Minibinder variants against a Serratia response regulator

The target is a response regulator transcription factor from Serratia.

Target sequence: MALDVQLNKSVVIIEDHPSVRFALRTILSTENNIDVIGEASNGQEGILAVKKLKPDLIILDLILPDTNGLELVFNIKNHAANSKILIFSSHDPRIYAEKLAAIGCNGYISKSCTTEEILSMVRSVLAGYNCFPSNSQWSKEVKTSDTGDIVNRLTHRELTIFIALAKGQSNIGIAQALNISEKTVSTHKLNIKKKLNLNSSVEIASFAILHGLINGG

Starting binder sequence: MSPVEYRKKFIKDAFELLPEKRLKQVVKDLKELKEEYKKSGDPEYYETYKASKKLLKEYKERLSQ

Computed backbone of the complex, before any changes:
């Protein structure tokens, strides 16, 4: 009888689409030294799982039903500062990558990546590397950096509220979803409008769609 | 590759790698996917559910051989 004690790297997956969570868990399970120890389908569940489990790695969808990935990354770093964070998203990395790197994410995986690319990035981040697309190449392709400037002008909380407003949510609905007061939502809304020079909910929605911050659908 | 095409390929790859001990979890995940398309009416969930159900059937057939 052989005793083989091996320290596995622990992973939590935060993703609202069950088939994507299933596929990620199954693909990661082919790595003998990786153990998916938790899953969450929204940001609130994700924060609770990370606080409880303190994983080595968090794989996180950028867009979740109750928050955005920037706000979630900030909250995670406050509760599990040593956890590595890989963003797994269908959105263009040019929109978010600079802000994500600045707030402590360790990499970005496009949902267009192959299984082998996903595993390679996971291994690299767990080994201590940061895995973002080349800044010089895709930075040139984001010519004006207008969208990056917008994301950088807003605080993480303001960006969360901005996206919710752009999707048509009311102050009351936002307050309930974020567990904050309506007065707090109104204060953030005024700051957002001032920072972006926008005056109405229609302008907020149009601006967000124009700059690729939400799907126009 | 469209998001739907990516998810179909991603799921196919997962079924090719699927350990038998994970079969119960796959059944649970398919039930969740079915409920999501019922709630949303989103054709992407429906197409993903149909593809996954077919792949699960093929997987179970391989196990019985």
């Amino acid at each position: 009888m052989a005793l083989d004690v091996q320290l596995n790297k622990s992973v939590v997956i935060i993703e609202d689409h069950p088939s994507v969570r299933f596929a990620l868990r199954t693909i990661l399970s082919t790595e003998n030294n990786i153990d998916v120890i938790g899953e969450a389908s929204n940001g609130q569940e994700g924060i609770l799982a990370v606080k409880k489990l303190k994983p080595d790695l968090i794989i996180l969808d950028l867009i979740l039903p109750d928050t955005n990935g920037l706000e979630l990354v900030f909250n995670i770093k406050n509760h599990a500062a040593n956890s590595k964070i890989l963003i797994f998203s269908s959105h263009d990395p040019r929109i978010y990558a600079e802000k994500l790197a600045a707030i402590g994410c360790n990499g970005y995986i496009s949902k267009s990546c192959t299984t082998e690319e996903i595993l390679s990035m996971v291994r690299s981040v767990l080994a201590g590397y940061n895995c973002f697309p080349s800044n010089s190449q895709w930075s040139k392709e984001v010519k004006t950096s207008d969208t990056g400037d917008i994301v950088n002008r807003l605080t993480h909380r303001e960006l969360t509220i901005f996206i919710a407003l752009a999707k048509g949510q009311s102050n009351i609905g936002i307050a309930q979803a974020l567990n904050i007061s309506e007065k707090t939502v109104s204060t953030h809304k005024l700051n957002i409008k001032k920072k972006l020079n926008l005056n109405s909910s229609v302008e907020i929605a149009s601006f967000a769609i124009l700059h690729g911050l939400i799907n126009g659908g | 590759m469209s998001p739907v095409e990516y998810r179909k390929k991603f799921i196919k790859d997962a079924f090719e790698l699927l350990p038998e001990k994970r079969l119960k979890q796959v059944v649970k995940d398919l039930k969740e996917l079915k409920e999501e398309y019922k709630k949303s009416g989103d054709p992407e969930y429906y197409e993903t559910y149909k593809a996954s159900k077919k792949l699960l059937k093929e997987y179970k057939e391989r196990l019985s051989q």

All structures and binding outcomes here are computed rather than measured.

Candidate 1. The Y45D variant shows better predicted binding than the starting design. The start cannot be placed reliably on the target, whereas the variant docks with D45, in binder helix 3, against target P18. A short, polar side chain may fit this spot more easily than a bulky ring. The variant becomes the incumbent.

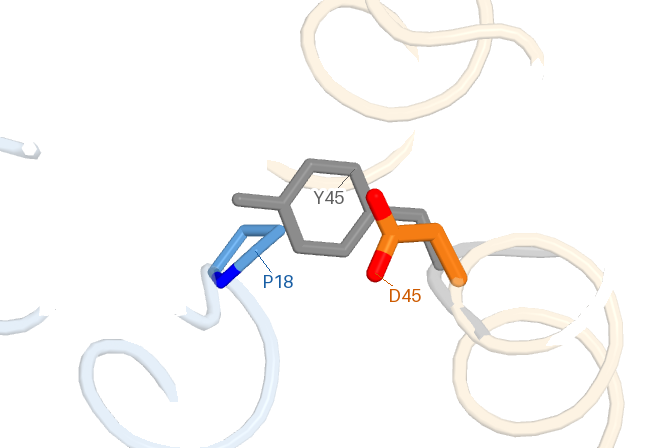
Y45D beside target P18, with the old side chain in gray, the new one in orange and target residues in blue. The close-ups each come from a single predicted structure, whose polar contacts are dashed; the text follows the consensus of the predictions, so the two can differ.

Candidate 2. Predicted affinity for the A14E, K21Y variant goes down sharply. In the incumbent, A14 in helix 1 rests against target A23, T26 and I27, and K21 in helix 2 hydrogen-bonds to target N32. The variant has no dependable pose. Burying a charge at position 14 is a plausible cause, though the substitutions are not separated. Neither is kept.

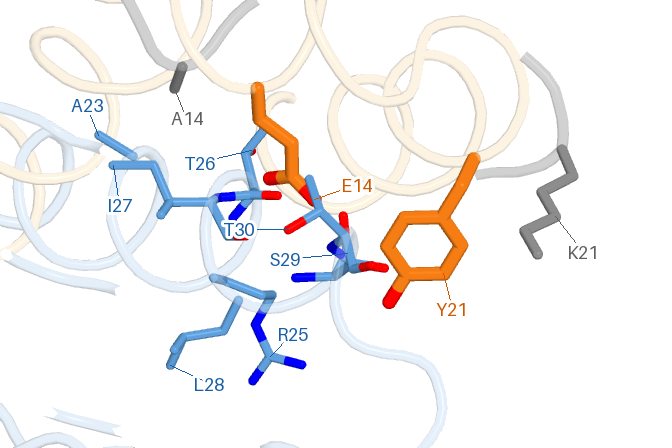
A14E and K21Y, shown with target A23 and R25 through T30.

Candidate 3. The A14Y variant is predicted to bind far less tightly than the incumbent. Where alanine sits snugly against target A23, T26 and I27, tyrosine leaves the binder without a clear placement. The helices probably approach too closely to admit a ring, and A14 stays.

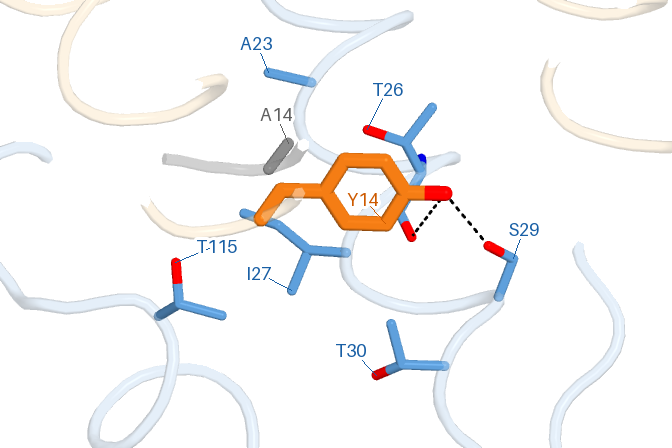
A14Y with target A23, T26, I27 and T30.

Candidate 4. Owing to K21S and L30Q, the modelled complex strengthens greatly. Both lie in helix 2. Serine gives up the lysine's hydrogen bond to target N32, while glutamine lies against target F22 just as leucine does. These contacts do not explain the gain, and neither substitution can be credited alone. Both pass into the new incumbent.

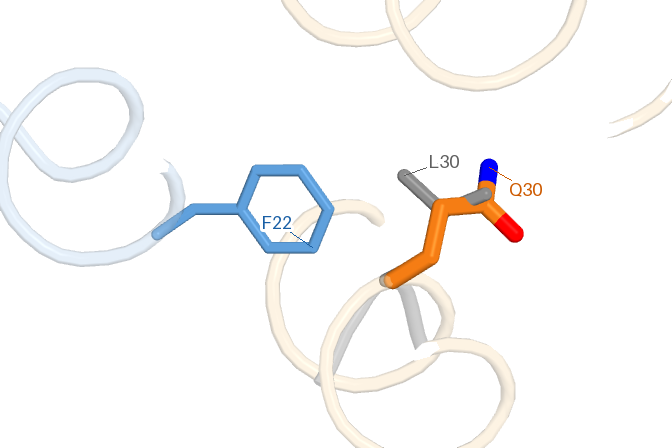
L30Q beside target F22.

Candidate 5. Our model suggests that L33T with E36S severely hinders recognition of the target. In the incumbent's helix 2, L33 covers target P18 and F22, while E36 touches target P18 and forms a salt bridge with target R21. The variant finds no settled position, perhaps because two small polar side chains leave this nonpolar patch poorly covered. The incumbent stands.

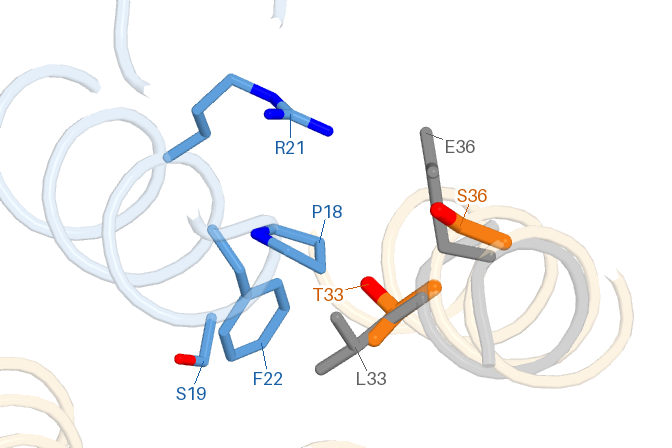
L33T and E36S with target P18, S19, R21 and F22.

Candidate 6. The F10Q, E36W variant shows better predicted binding. F10, in helix 1, lies among target V20, A23, L24, I27, F88 and I118. Of these, Q10 keeps only I27, but it hydrogen-bonds to the backbone of target K111 and C113, and through its own backbone to target T115. W36 still meets target P18 but gives up the salt bridge, which is evidently dispensable here. Nearby, binder Y6 moves from target K111 to S112, and binder R7 and I11 gain contact with target A23. The new hydrogen bonds may repay the lost packing, though either substitution could drive the gain. This is the new incumbent.

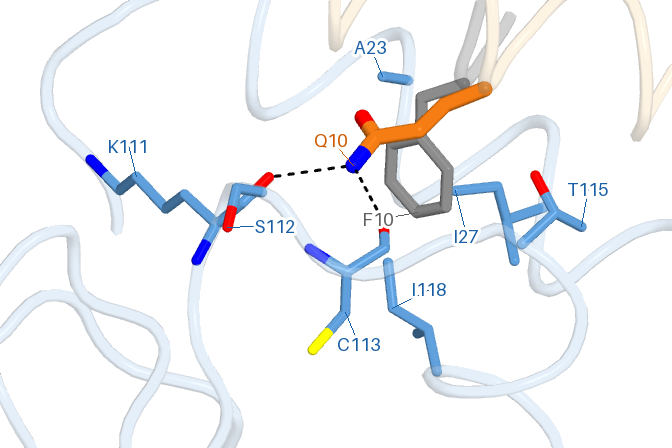
F10Q with target I27, K111, C113 and T115.

Candidate 7. Predicted affinity for the A14M, F15L variant falls steeply. In helix 1 of the incumbent, A14 contacts target T26 and I27, and F15 leans on the same threonine. No reliable complex emerges for the variant, which is dropped. Crowding at position 14 would agree with the glutamate and tyrosine results, although losing the F15 ring may also matter.

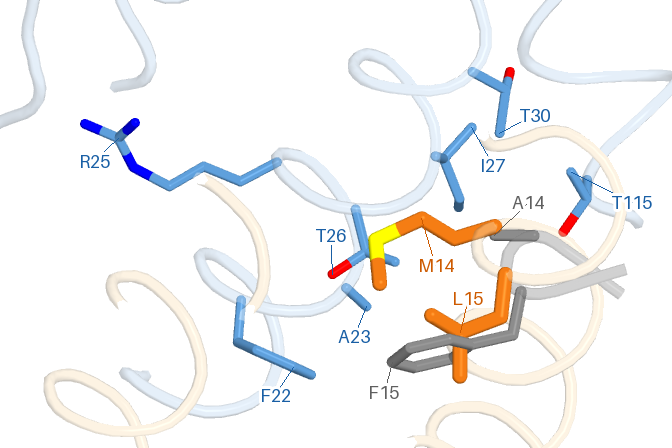
A14M and F15L with target A23, T26 and I27.

Candidate 8. The I11L, S21N variant is expected to bind less tightly than the incumbent. In helix 1, I11 contacts target F22 and A23, whereas leucine contacts target S19 and F22. S21 only grazes target N32, and asparagine finds no lasting partner. The binder shifts, with Y6 gaining contacts while R7 leaves target S19 and A23 and Q10 leaves target I27. Isoleucine's shape may help seat the helix. Neither substitution is retained.

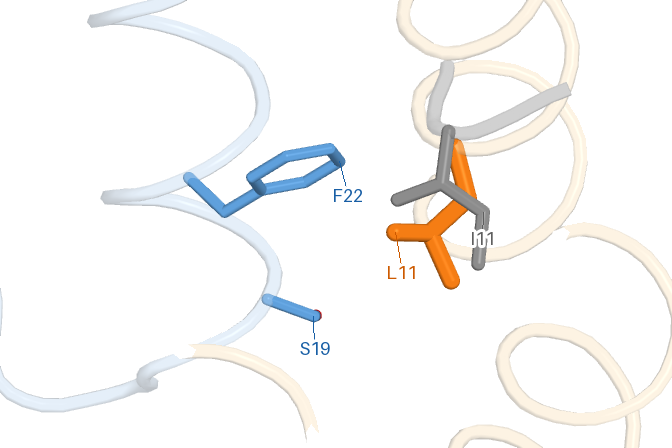
I11L beside target S19 and F22.

Candidate 9. Owing to Q10N and F15D, the modelled complex weakens greatly. The variant has no well-defined pose and is set aside. Asparagine may be too short to reach the backbone of target K111 and C113, while aspartate puts a charge where a ring rests on target T26. Either could account for the loss.

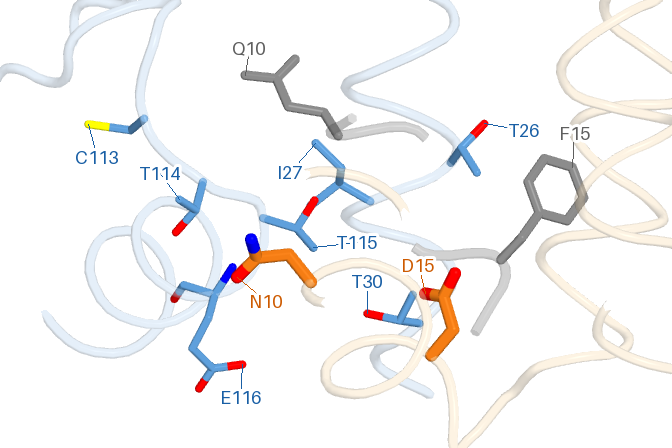
Q10N and F15D with target T26, I27, C113 and T115.

Candidate 10. Our model suggests that Q10L with E44D hinders recognition of the target. Leucine lies against target A23 and I27, but its side chain cannot form glutamine's hydrogen bonds. In helix 3, the shorter D44 loses the hydrogen bond from E44 to target S19. The pose also shifts, drawing binder R7 and I11 off target A23. The missing polar links are a likely cause, and the incumbent remains.

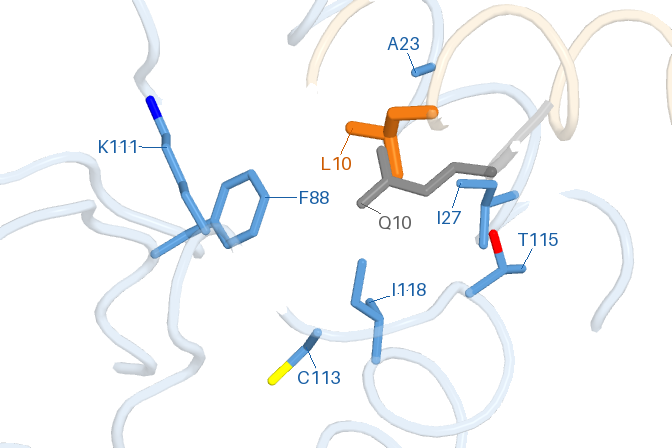
Q10L with target A23, I27, K111 and C113.

Candidate 11. The F15I, R22A variant shows much poorer predicted binding. The incumbent's R22, in helix 2, hydrogen-bonds to the backbone of target S29, E31, N32 and I34 and forms a salt bridge with target D35. Alanine can do none of this, and the variant lacks a convincing placement. Losing that anchor is probably costly, but the F15 ring on target T26 goes at the same time. Both substitutions are discarded.

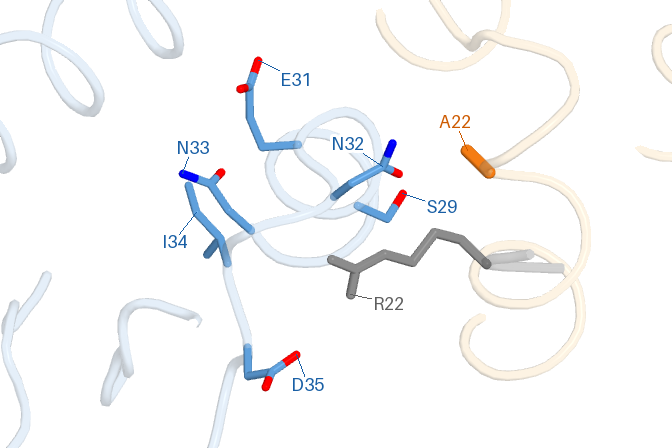
R22A with target S29 and E31 through D35.

Candidate 12. Predicted affinity for the I11H, E32K variant drops a long way. E32, in helix 2, sits near the like-charged target E39, so lysine might seem helpful, yet the variant does not dock reliably. A polar ring replacing I11 against nonpolar target F22 and A23 may outweigh any benefit. The effect of E32K alone is unknown, and the incumbent holds.

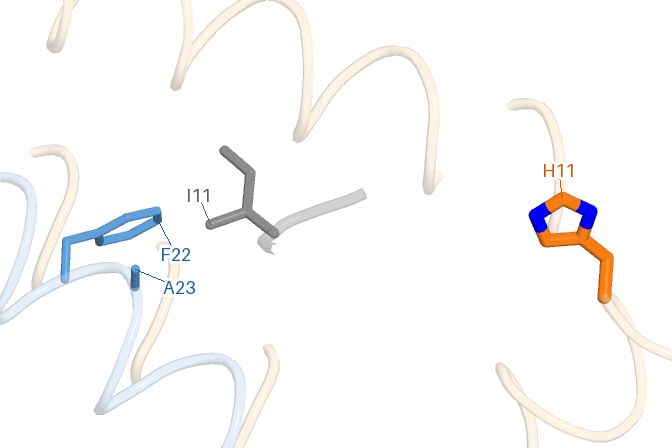
I11H beside target F22 and A23.

Candidate 13. The L33I, S52D variant is computed to bind far less tightly than the incumbent. Binder L33 touches target P18 and F22, and S52 in helix 3 meets that same phenylalanine. With both replaced, the pose becomes uncertain. A carboxylate beside the ring, or altered branching at position 33, could disturb the fit. Neither is carried forward.

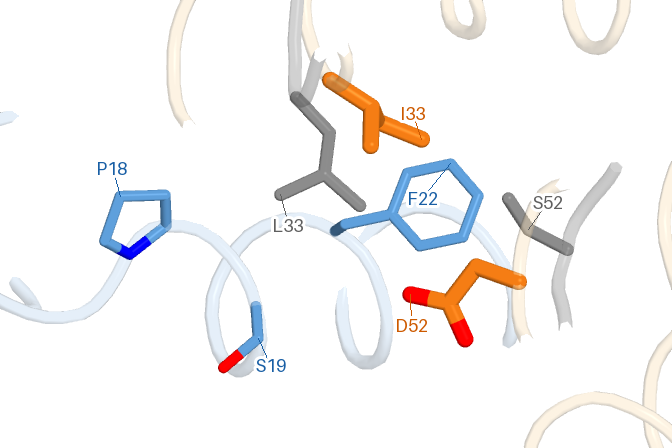
L33I and S52D with target P18, S19 and F22.

Candidate 14. Owing to Q30H and D45P, the predicted complex weakens. Histidine preserves the contact with target F22. In the incumbent, D45 rests on target P18 and hydrogen-bonds to the backbone and side chain of target S19, whereas proline merely brushes both residues. Losing those bonds probably matters more than a new contact between binder L18 and target T30. The incumbent is unchanged.

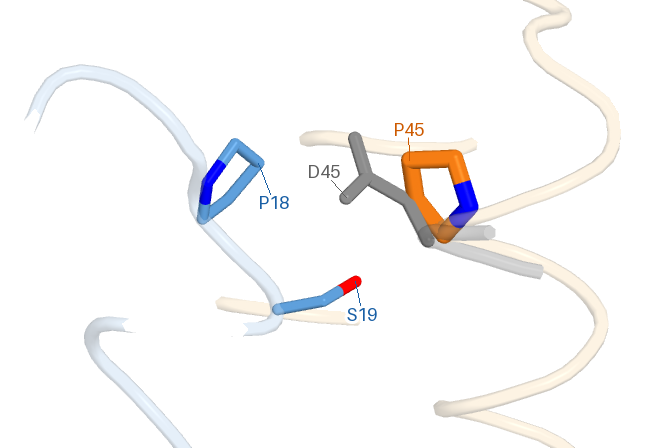
D45P beside target P18 and S19.

Candidate 15. Our model suggests that R7F has little effect on recognition of the target. In helix 1, arginine lies along target S19, V20 and A23; phenylalanine keeps the latter two and reaches target F88 and K111. Binder Y6 gains a hydrogen bond to the backbone of target C113, but Q10 loses its bonds to target K111 and C113. Gains and losses appear to cancel, and R7 stays.

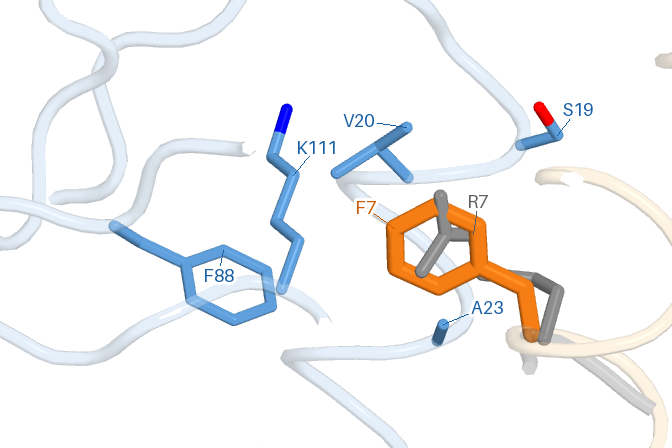
R7F with target S19, V20, A23, F88 and K111.

Candidate 16. The P19A variant shows far poorer predicted binding. Binder P19 sits in the loop between helices 1 and 2, touching target T30, and with alanine no trustworthy pose appears. Proline's rigidity may hold the turn that presents both helices to the target. It is retained.

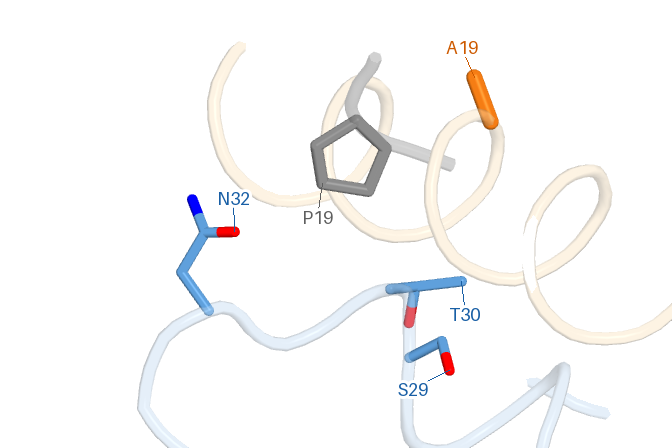
P19A with target S29, T30 and N32.

Candidate 17. Predicted affinity for the I11F variant goes down sharply. The ring keeps isoleucine's contacts with target F22 and A23 and adds target T26, while binder L18 and L33 also gain contacts. However, binder R7 loses its hold on target S19, V20 and A23. The bulkier residue may pry that part of helix 1 away, and I11 stays.

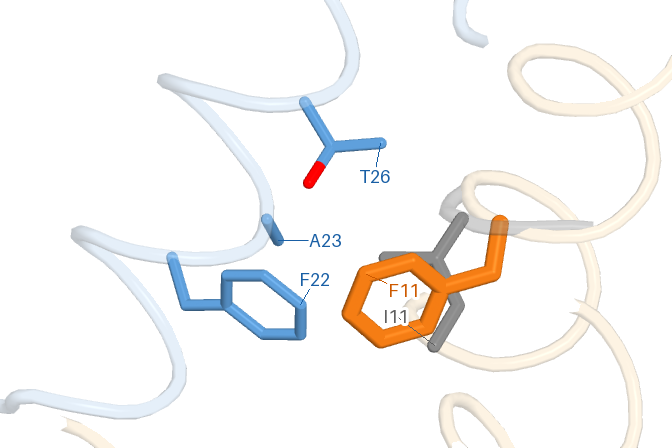
I11F with target F22, A23 and T26.

The best design overall is candidate 6, which carries F10Q, K21S, L30Q, E36W and Y45D. It has a confidently modelled interface and is predicted to bind far better than the start.

Final binder sequence: MSPVEYRKKQIKDAFELLPESRLKQVVKDQKELKEWYKKSGDPEDYETYKASKKLLKEYKERLSQ

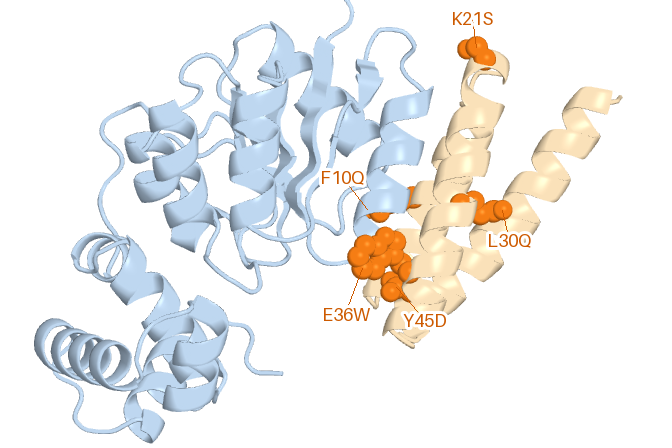
The whole final complex, with the target in pale blue, the binder in pale orange and side chains that differ from the start as orange spheres.

The predictions favor a binder that fits closely around the target helix running from P18 to T30, with polar anchors at its edges. In binder helix 1, they favor a small alanine at 14, isoleucine at 11 and phenylalanine at 15, plus glutamine at 10 to reach the backbone of target K111 and C113. Position 7 accepts arginine or phenylalanine. Proline suits the turn at 19, and arginine at 22 engages the target backbone from S29 to I34 along with target D35. Binder Q30, L33, W36 and S52 cover the patch formed by target P18 and F22, while binder E44 and D45 hydrogen-bond to target S19.

The clearest things to avoid, each seen in isolation, are aromatic bulk at binder positions 11, 14 or 45 and loss of the proline at 19. Paired substitutions also argue, less directly, against shortening the polar side chains at 10, 22 and 44, putting an acid at 15 or 52, and using a beta-branched residue at 33.